Q: The target is an acetyltransferase with this sequence: MTESPAPRTTTVTVTDEGDRFEARTDDGVVAGFAAYVREPGKVIFTHTEVDPAFEGKGIGSALAAGALDQVRASGERVVPLCPFIRAYIERHPDYEDLTRR

The starting nanobody, numbered sequentially along its chain, is: QVQLVETGGGLVQPGGSLRLSCTASGFKFRFAYMNWVRQAPGKGLEWLSGITGLSGTTYYADSVKGRFTISRDNAKNTLYLQMNSLQPDDTAVYFCAKALFYSSDIYNLGLLDIWGQGTQVTVSS

This is the structural model for those sequences.
């Protein structure tokens, strides 16, 4: 199997699977996920992973943005227990309103 | 049907090695935080080790660190525990278990929702 040498941004679709958001490439590979627990009115992010084979390709940011956008669209709040999602929100203040109680 | 099935237990002499396997079905194994737990005769459950889904980050109890190695093969839906330098006090039933969700309390046995039936490991001369 020949590895691609180019460090490219990879396009992913972020989907809600009921206990996690997945970042899936066009060819069906899940490149990362953000696990959560859902309670009434809020989504508690507990863990985020990016497959090491996809590091440096913008997967984590696309995953965080896609997940947070979907939570906003649903009218729910966010509890970012996961360090990755918490750091993402700190860098992207437009999402800070989702964490208000 | 959600299922975990452990294999590879048996009788081994002190200082010996065994490799346990756990085959998963009925859930998305590659995303799950997977664990090994043991119960020695007449004792409570002891958490031994855990491994995350995609990144494969591993955690170990102090009692087994350096002797036991957890690993997974997501293509085969299989979790492994390589056990080296076994001693009589490692005698126990060994369980694999799936965490209900990811938590910062990685040792929390109360979060393990799917368990196998266990496989017996006996270390004796």

A: All structures and outcomes here are computed predictions, not measurements.

Q: What does F31W, in the binder's CDR1, do?

A: It is predicted to weaken binding. Phe31 lies against the target's Arg20, Val30 and Phe33, whereas the tryptophan design cannot be placed reliably. The larger ring may not fit that patch. The starting design remains the reference, the best so far, on which each change is made.

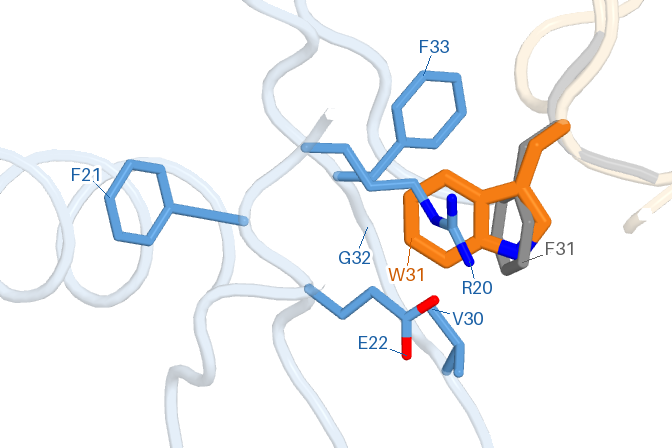
F31W laid onto the earlier pose, with the old side chain gray, the new one orange and target residues, including Arg20, Val30 and Phe33, blue. Only one of the repeated predictions is pictured each time, with dashes for its possible hydrogen bonds; the text goes by what most predictions agree on, which may be fewer bonds.

Q: And S55Q, in CDR2?

A: The modelled interaction gets stronger, and this design becomes the reference. Ser55 hydrogen-bonds to the target's Glu49 through both backbone and side chain. Gln55 keeps the backbone bond, rests against Glu49 and hydrogen-bonds to the backbone of target Val50, probably thanks to its longer reach. The binder's Thr52 also gains contact with target His47.

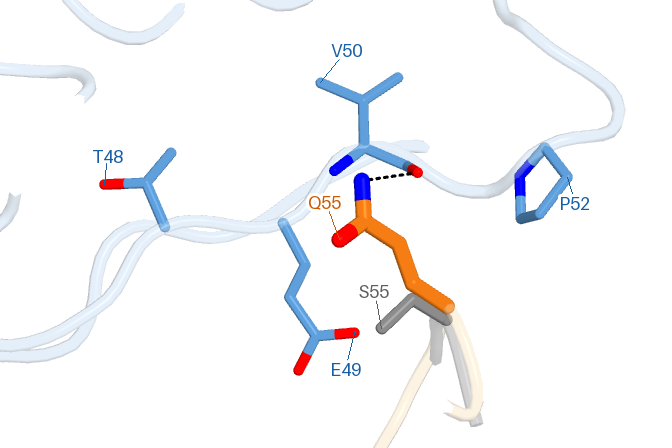
S55Q beside target Thr48, Glu49, Val50 and Pro52.

Q: How does T52N, in the same loop, fare?

A: It scores far below the reference. Thr52 touches the target's His47 and hydrogen-bonds to Glu49, but with asparagine no dependable pose emerges. Although both residues are polar, an amide may be unable to reproduce the compact arrangement of threonine's hydroxyl and methyl groups.

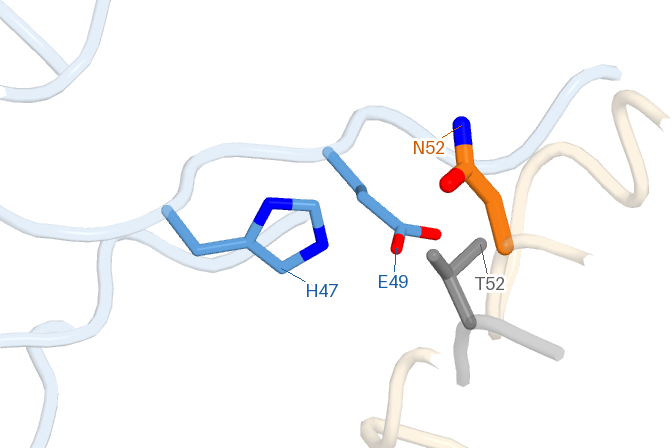
T52N with target His47 and Glu49.

Q: What about L54H, also in CDR2?

A: This design is predicted to bind much more weakly. Leu54 sits against the target's Gly32, Phe33, Glu49 and Asp51, and its backbone hydrogen-bonds to Glu49. The histidine design has no trustworthy placement. A polar ring may be a poor substitute for a hydrophobic side chain over Gly32 and Phe33.

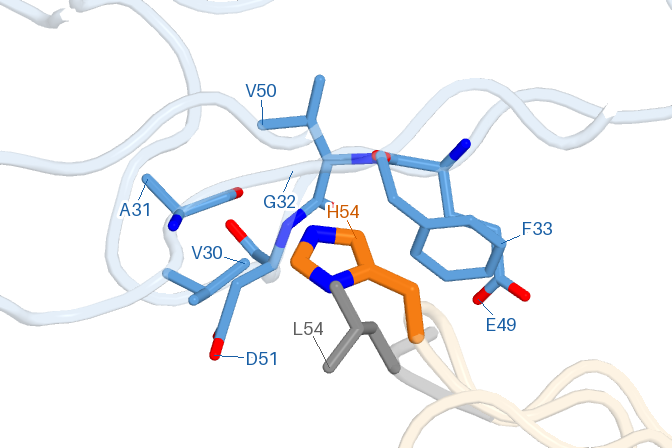
L54H laid onto the earlier pose, near target Gly32, Phe33, Glu49 and Asp51.

Q: K28E reverses a charge in CDR1. What happens?

A: It is predicted to destabilize the complex greatly. Lys28 only grazes the target's Arg20, and the glutamate design's position is uncertain. An acid near arginine might seem attractive, so the contacts do not explain this loss.

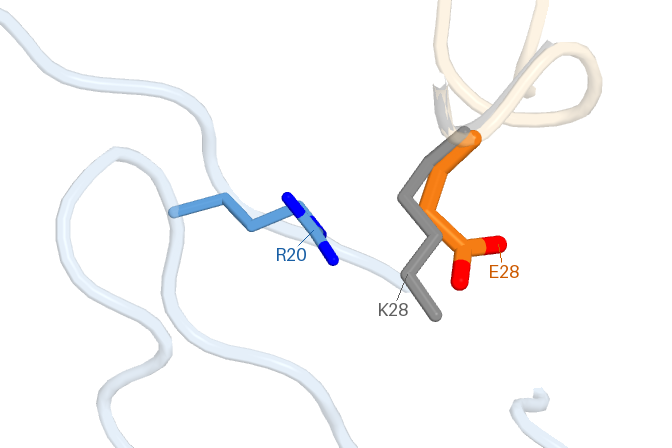
K28E overlaid on the earlier pose, with target Arg20.

Q: How does F31M, in CDR1, compare?

A: It scores about level with the reference and is not carried forward. Met31 keeps the contacts with the target's Arg20, Val30 and Phe33, but lacks the one Phe31 now makes with Glu22. Elsewhere, binder Thr52 loses contact with target His47, and binder Lys28 comes near the like-charged target Arg24. A flexible hydrophobic chain seems able to fill this patch where bulky tryptophan does less well.

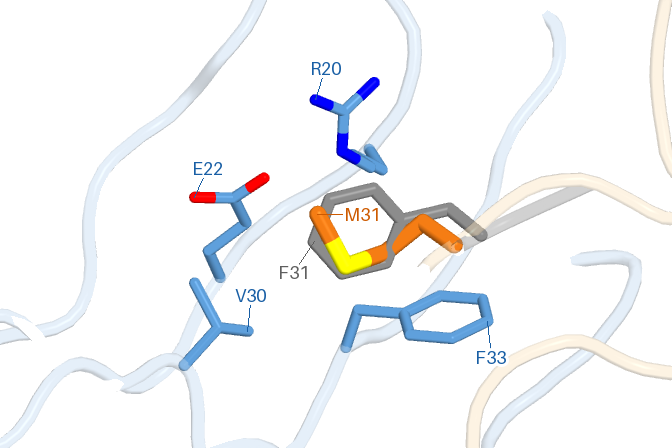
F31M among target Arg20, Glu22, Val30 and Phe33.

Q: What comes of T52F, in CDR2?

A: The modelled interaction gets much weaker. Phenylalanine has no hydroxyl to replace Thr52's bond to the target's Glu49, and it may crowd His47, though the pose is too uncertain to tell. Together with the asparagine result, this suggests that both size and hydrogen-bond geometry matter here.

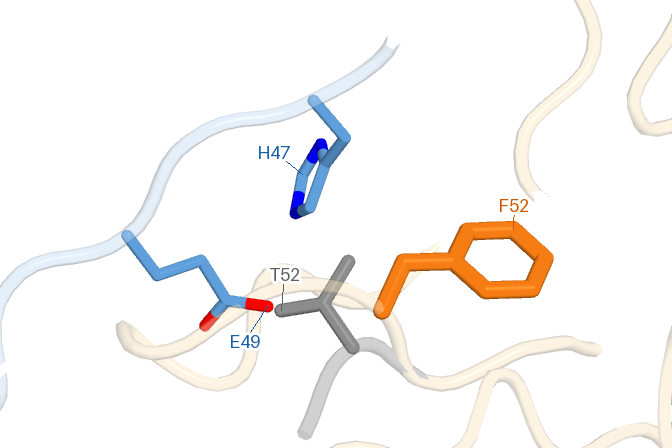
T52F laid onto the earlier pose, beside target His47 and Glu49.

Q: And G110E, in CDR3?

A: Predicted binding is essentially unchanged, and the reference keeps Gly110. Neither glycine nor glutamate makes a lasting contact with the target, which may be why the added charge matters so little.

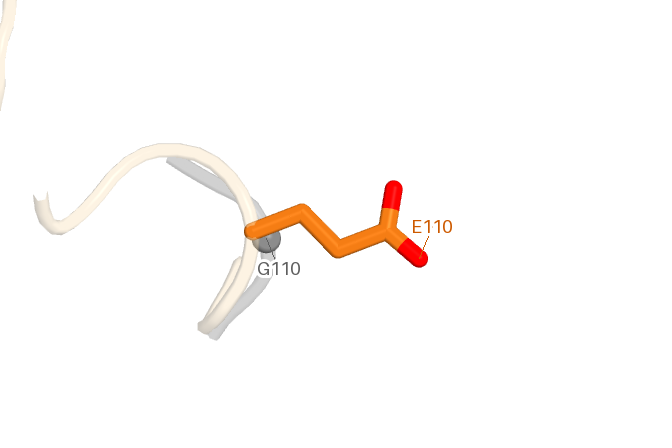
G110E, with no target residue close enough to be drawn.

Q: What does Q55F do in CDR2?

A: It is predicted to weaken binding sharply. Gln55 lies along the target's Glu49 and hydrogen-bonds to the Val50 backbone, while the phenylalanine design finds no convincing pose. Serine and glutamine both offer side-chain hydrogen bonds here, so losing that ability is a plausible cause.

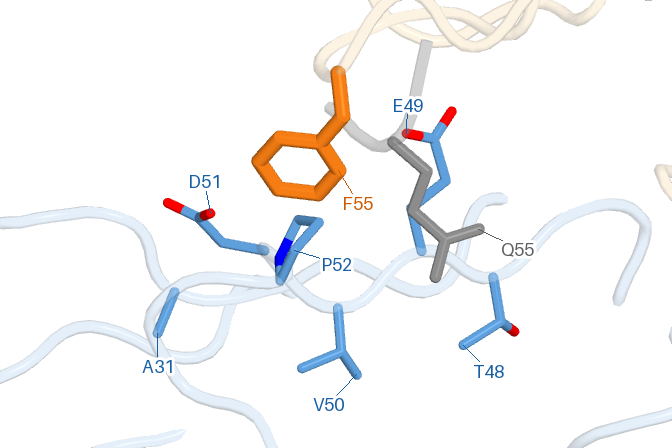
Q55F near target Glu49, Val50, Asp51 and Pro52.

Q: How about L54Y, next door?

A: That design scores far below the reference. Leu54's fit against the target's Gly32, Phe33, Glu49 and Asp51 gives way to an unreliable placement. Like histidine, tyrosine brings a polar group, which this spot may accommodate poorly.

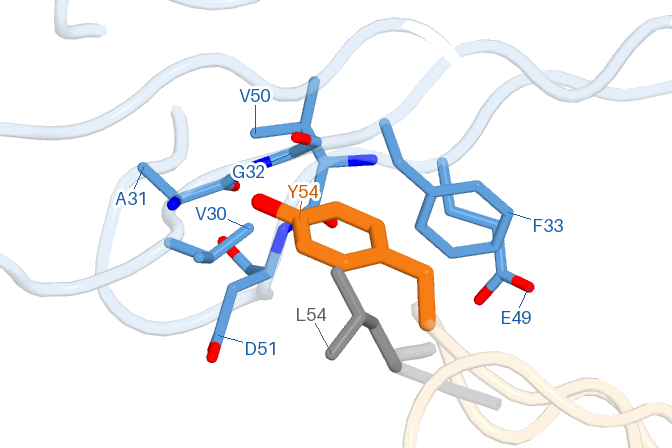
L54Y overlaid on the earlier pose, with target Gly32, Phe33, Glu49 and Asp51.

Q: What is the effect of G56T, further along CDR2?

A: It is predicted to destabilize the complex. Gly56 just brushes the target's Glu49, and Thr56 makes no consistent contact. The binder's Thr52, Leu54 and Tyr102 also lose their packing against target His47, Gly32 and Phe33, respectively. A side chain that branches next to the backbone may shift the loop and disturb how the binder sits.

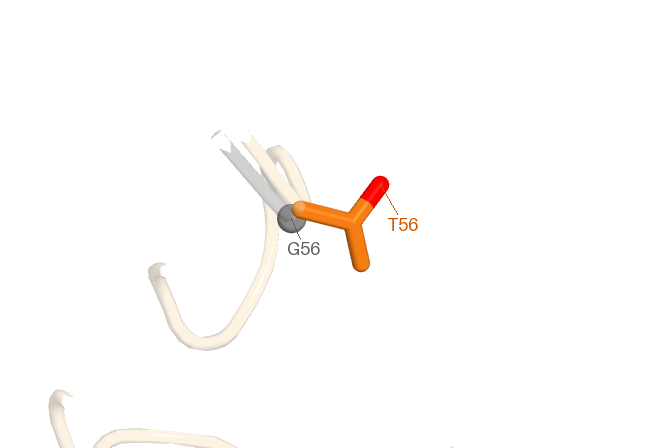
G56T, with no target residue within drawing range.

Q: And L54F, in that same loop?

A: This design is predicted to bind more tightly and becomes the reference, carrying S55Q with it. Phe54 keeps leucine's contacts with the target's Gly32, Phe33, Glu49 and Asp51, including the backbone bond to Glu49, and also reaches Val30. The gain comes even though binder Tyr102 loses its hydrogen bond to Glu49. A broad nonpolar ring seems to cover this surface better, which suggests that the trouble with histidine and tyrosine lies in their polar atoms rather than in having a ring.

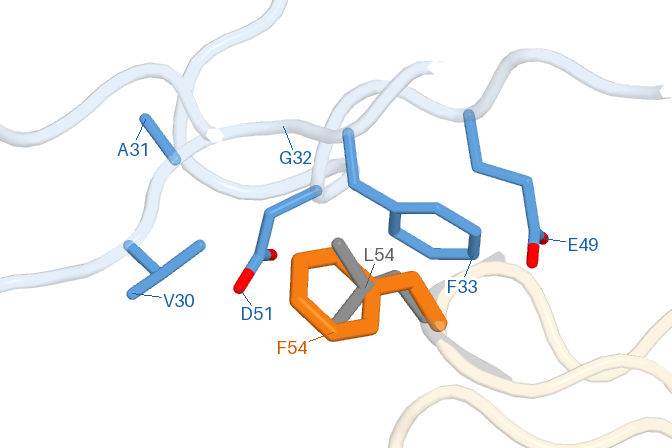
L54F with target Val30, Gly32, Phe33, Glu49 and Asp51.

Q: What happens with R30S, in CDR1?

A: The modelled interaction gets far weaker. The binder's Arg30 has only a glancing contact with the target's Val30, yet the serine design cannot be positioned with confidence. So light a contact does not account for so large a loss.

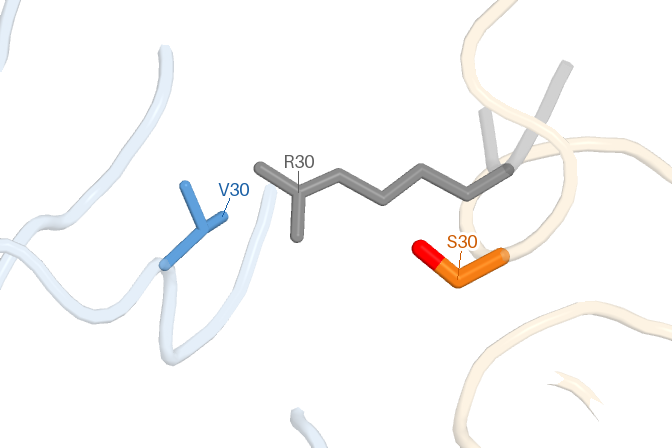
R30S beside target Val30.

Q: How does G53Y, in CDR2, turn out?

A: It is predicted to destabilize the complex severely. The backbone of Gly53 hydrogen-bonds to the target's Glu49, and with tyrosine there is no clear binding arrangement. Glycine's small size and flexibility probably let the loop approach Glu49 closely.

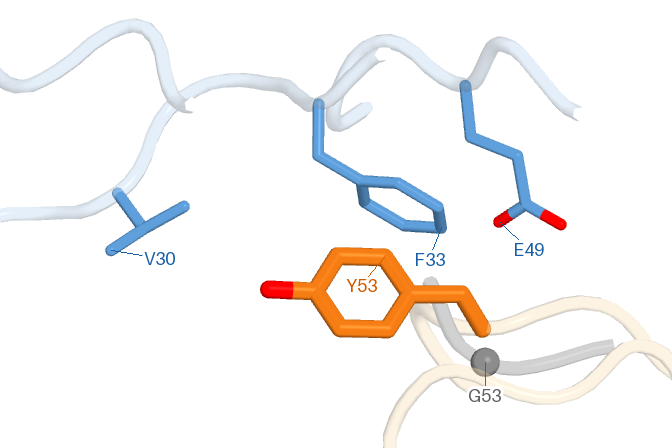
G53Y with target Val30, Phe33 and Glu49.

Q: What about G56K, also in CDR2?

A: It scores above the reference and takes its place. Lys56, like Gly56, only skims the target's Glu49, so the contacts leave the gain unexplained. A positive charge may complement the acidic surface around target Glu49 and Asp51, and lysine lacks the branching that may count against threonine here.

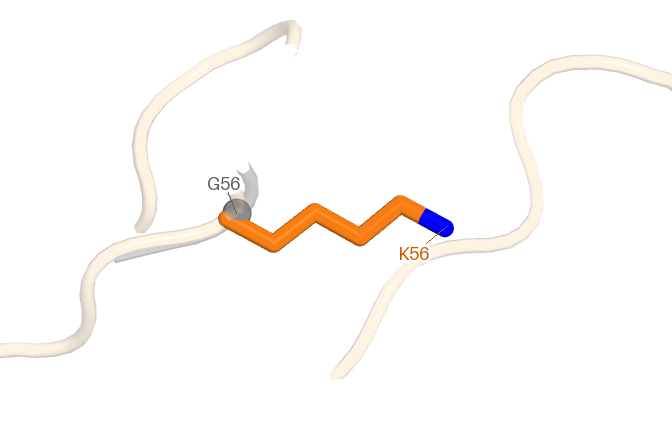
G56K, with no target residue near enough to show.

Q: And F54T, in the same loop?

A: Much weaker binding is predicted. Phe54 spans the target's Val30, Gly32, Phe33, Glu49 and Asp51, while the threonine design has no well-defined pose. Threonine is probably too short and too polar to cover the surface that leucine and phenylalanine occupy.

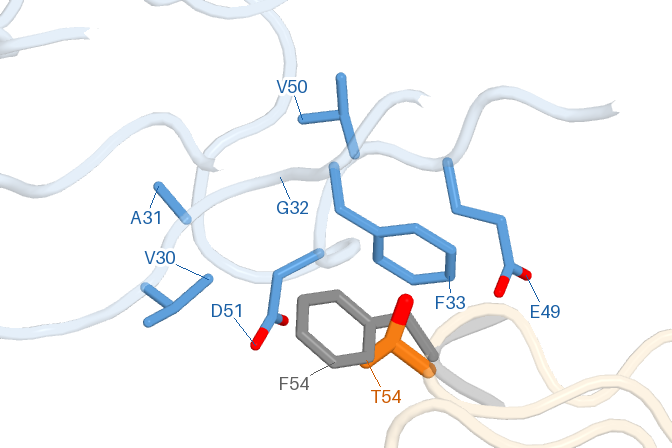
F54T laid onto the earlier pose, near target Val30, Gly32, Phe33, Glu49 and Asp51.

Q: What does R30L do in CDR1?

A: It scores far below the reference. Arg30's faint contact with the target's Val30 gives way to no steady contact for Leu30, and binder Gly53 loses its backbone bond to target Glu49. Since serine also fares badly, arginine may help through its charge or by supporting the loops, though the contacts establish neither.

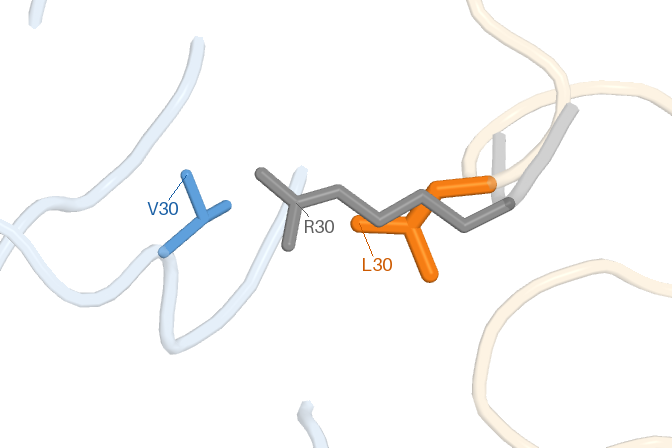
R30L next to target Val30.

Q: Which design ranks highest overall?

A: The one combining L54F, S55Q and G56K. It scores far above the starting design, and its interface is predicted with moderate confidence. Its sequence is: QVQLVETGGGLVQPGGSLRLSCTASGFKFRFAYMNWVRQAPGKGLEWLSGITGFQKTTYYADSVKGRFTISRDNAKNTLYLQMNSLQPDDTAVYFCAKALFYSSDIYNLGLLDIWGQGTQVTVSS

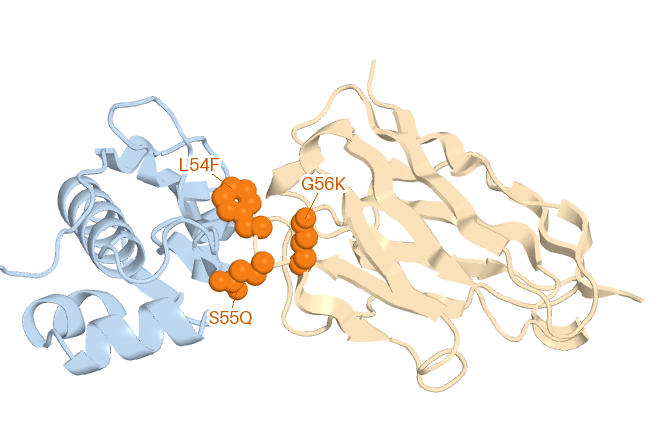
The whole final complex, with the target pale blue, the binder pale orange and the side chains changed by L54F, S55Q and G56K as orange spheres.

Q: What does this target want from a binder?

A: The predictions favor a CDR2 that gathers around the target's Glu49, with hydrogen bonds from Thr52 and the backbones of Gly53, Phe54 and Gln55. That means keeping threonine at 52 and glycine at 53. Position 54 does best with a large nonpolar side chain, phenylalanine ahead of leucine, and position 55 with a polar one long enough to reach the backbone of target Val50. Lysine is favored at 56, for uncertain reasons.

In CDR1, they favor phenylalanine or methionine at 31, against the target's Arg20, Val30 and Phe33, and keeping the binder's Lys28 and Arg30 despite their slight contacts. In CDR3, Phe101 rests on target Val37, while Tyr102 lies against target Phe33 and His47 and makes a backbone hydrogen bond to Thr46, though no design varies either position.

The predictions disfavor polar replacements at 54, asparagine at 52, aromatic rings at 52, 53 or 55, threonine at 56, tryptophan at 31 and glutamate at 28.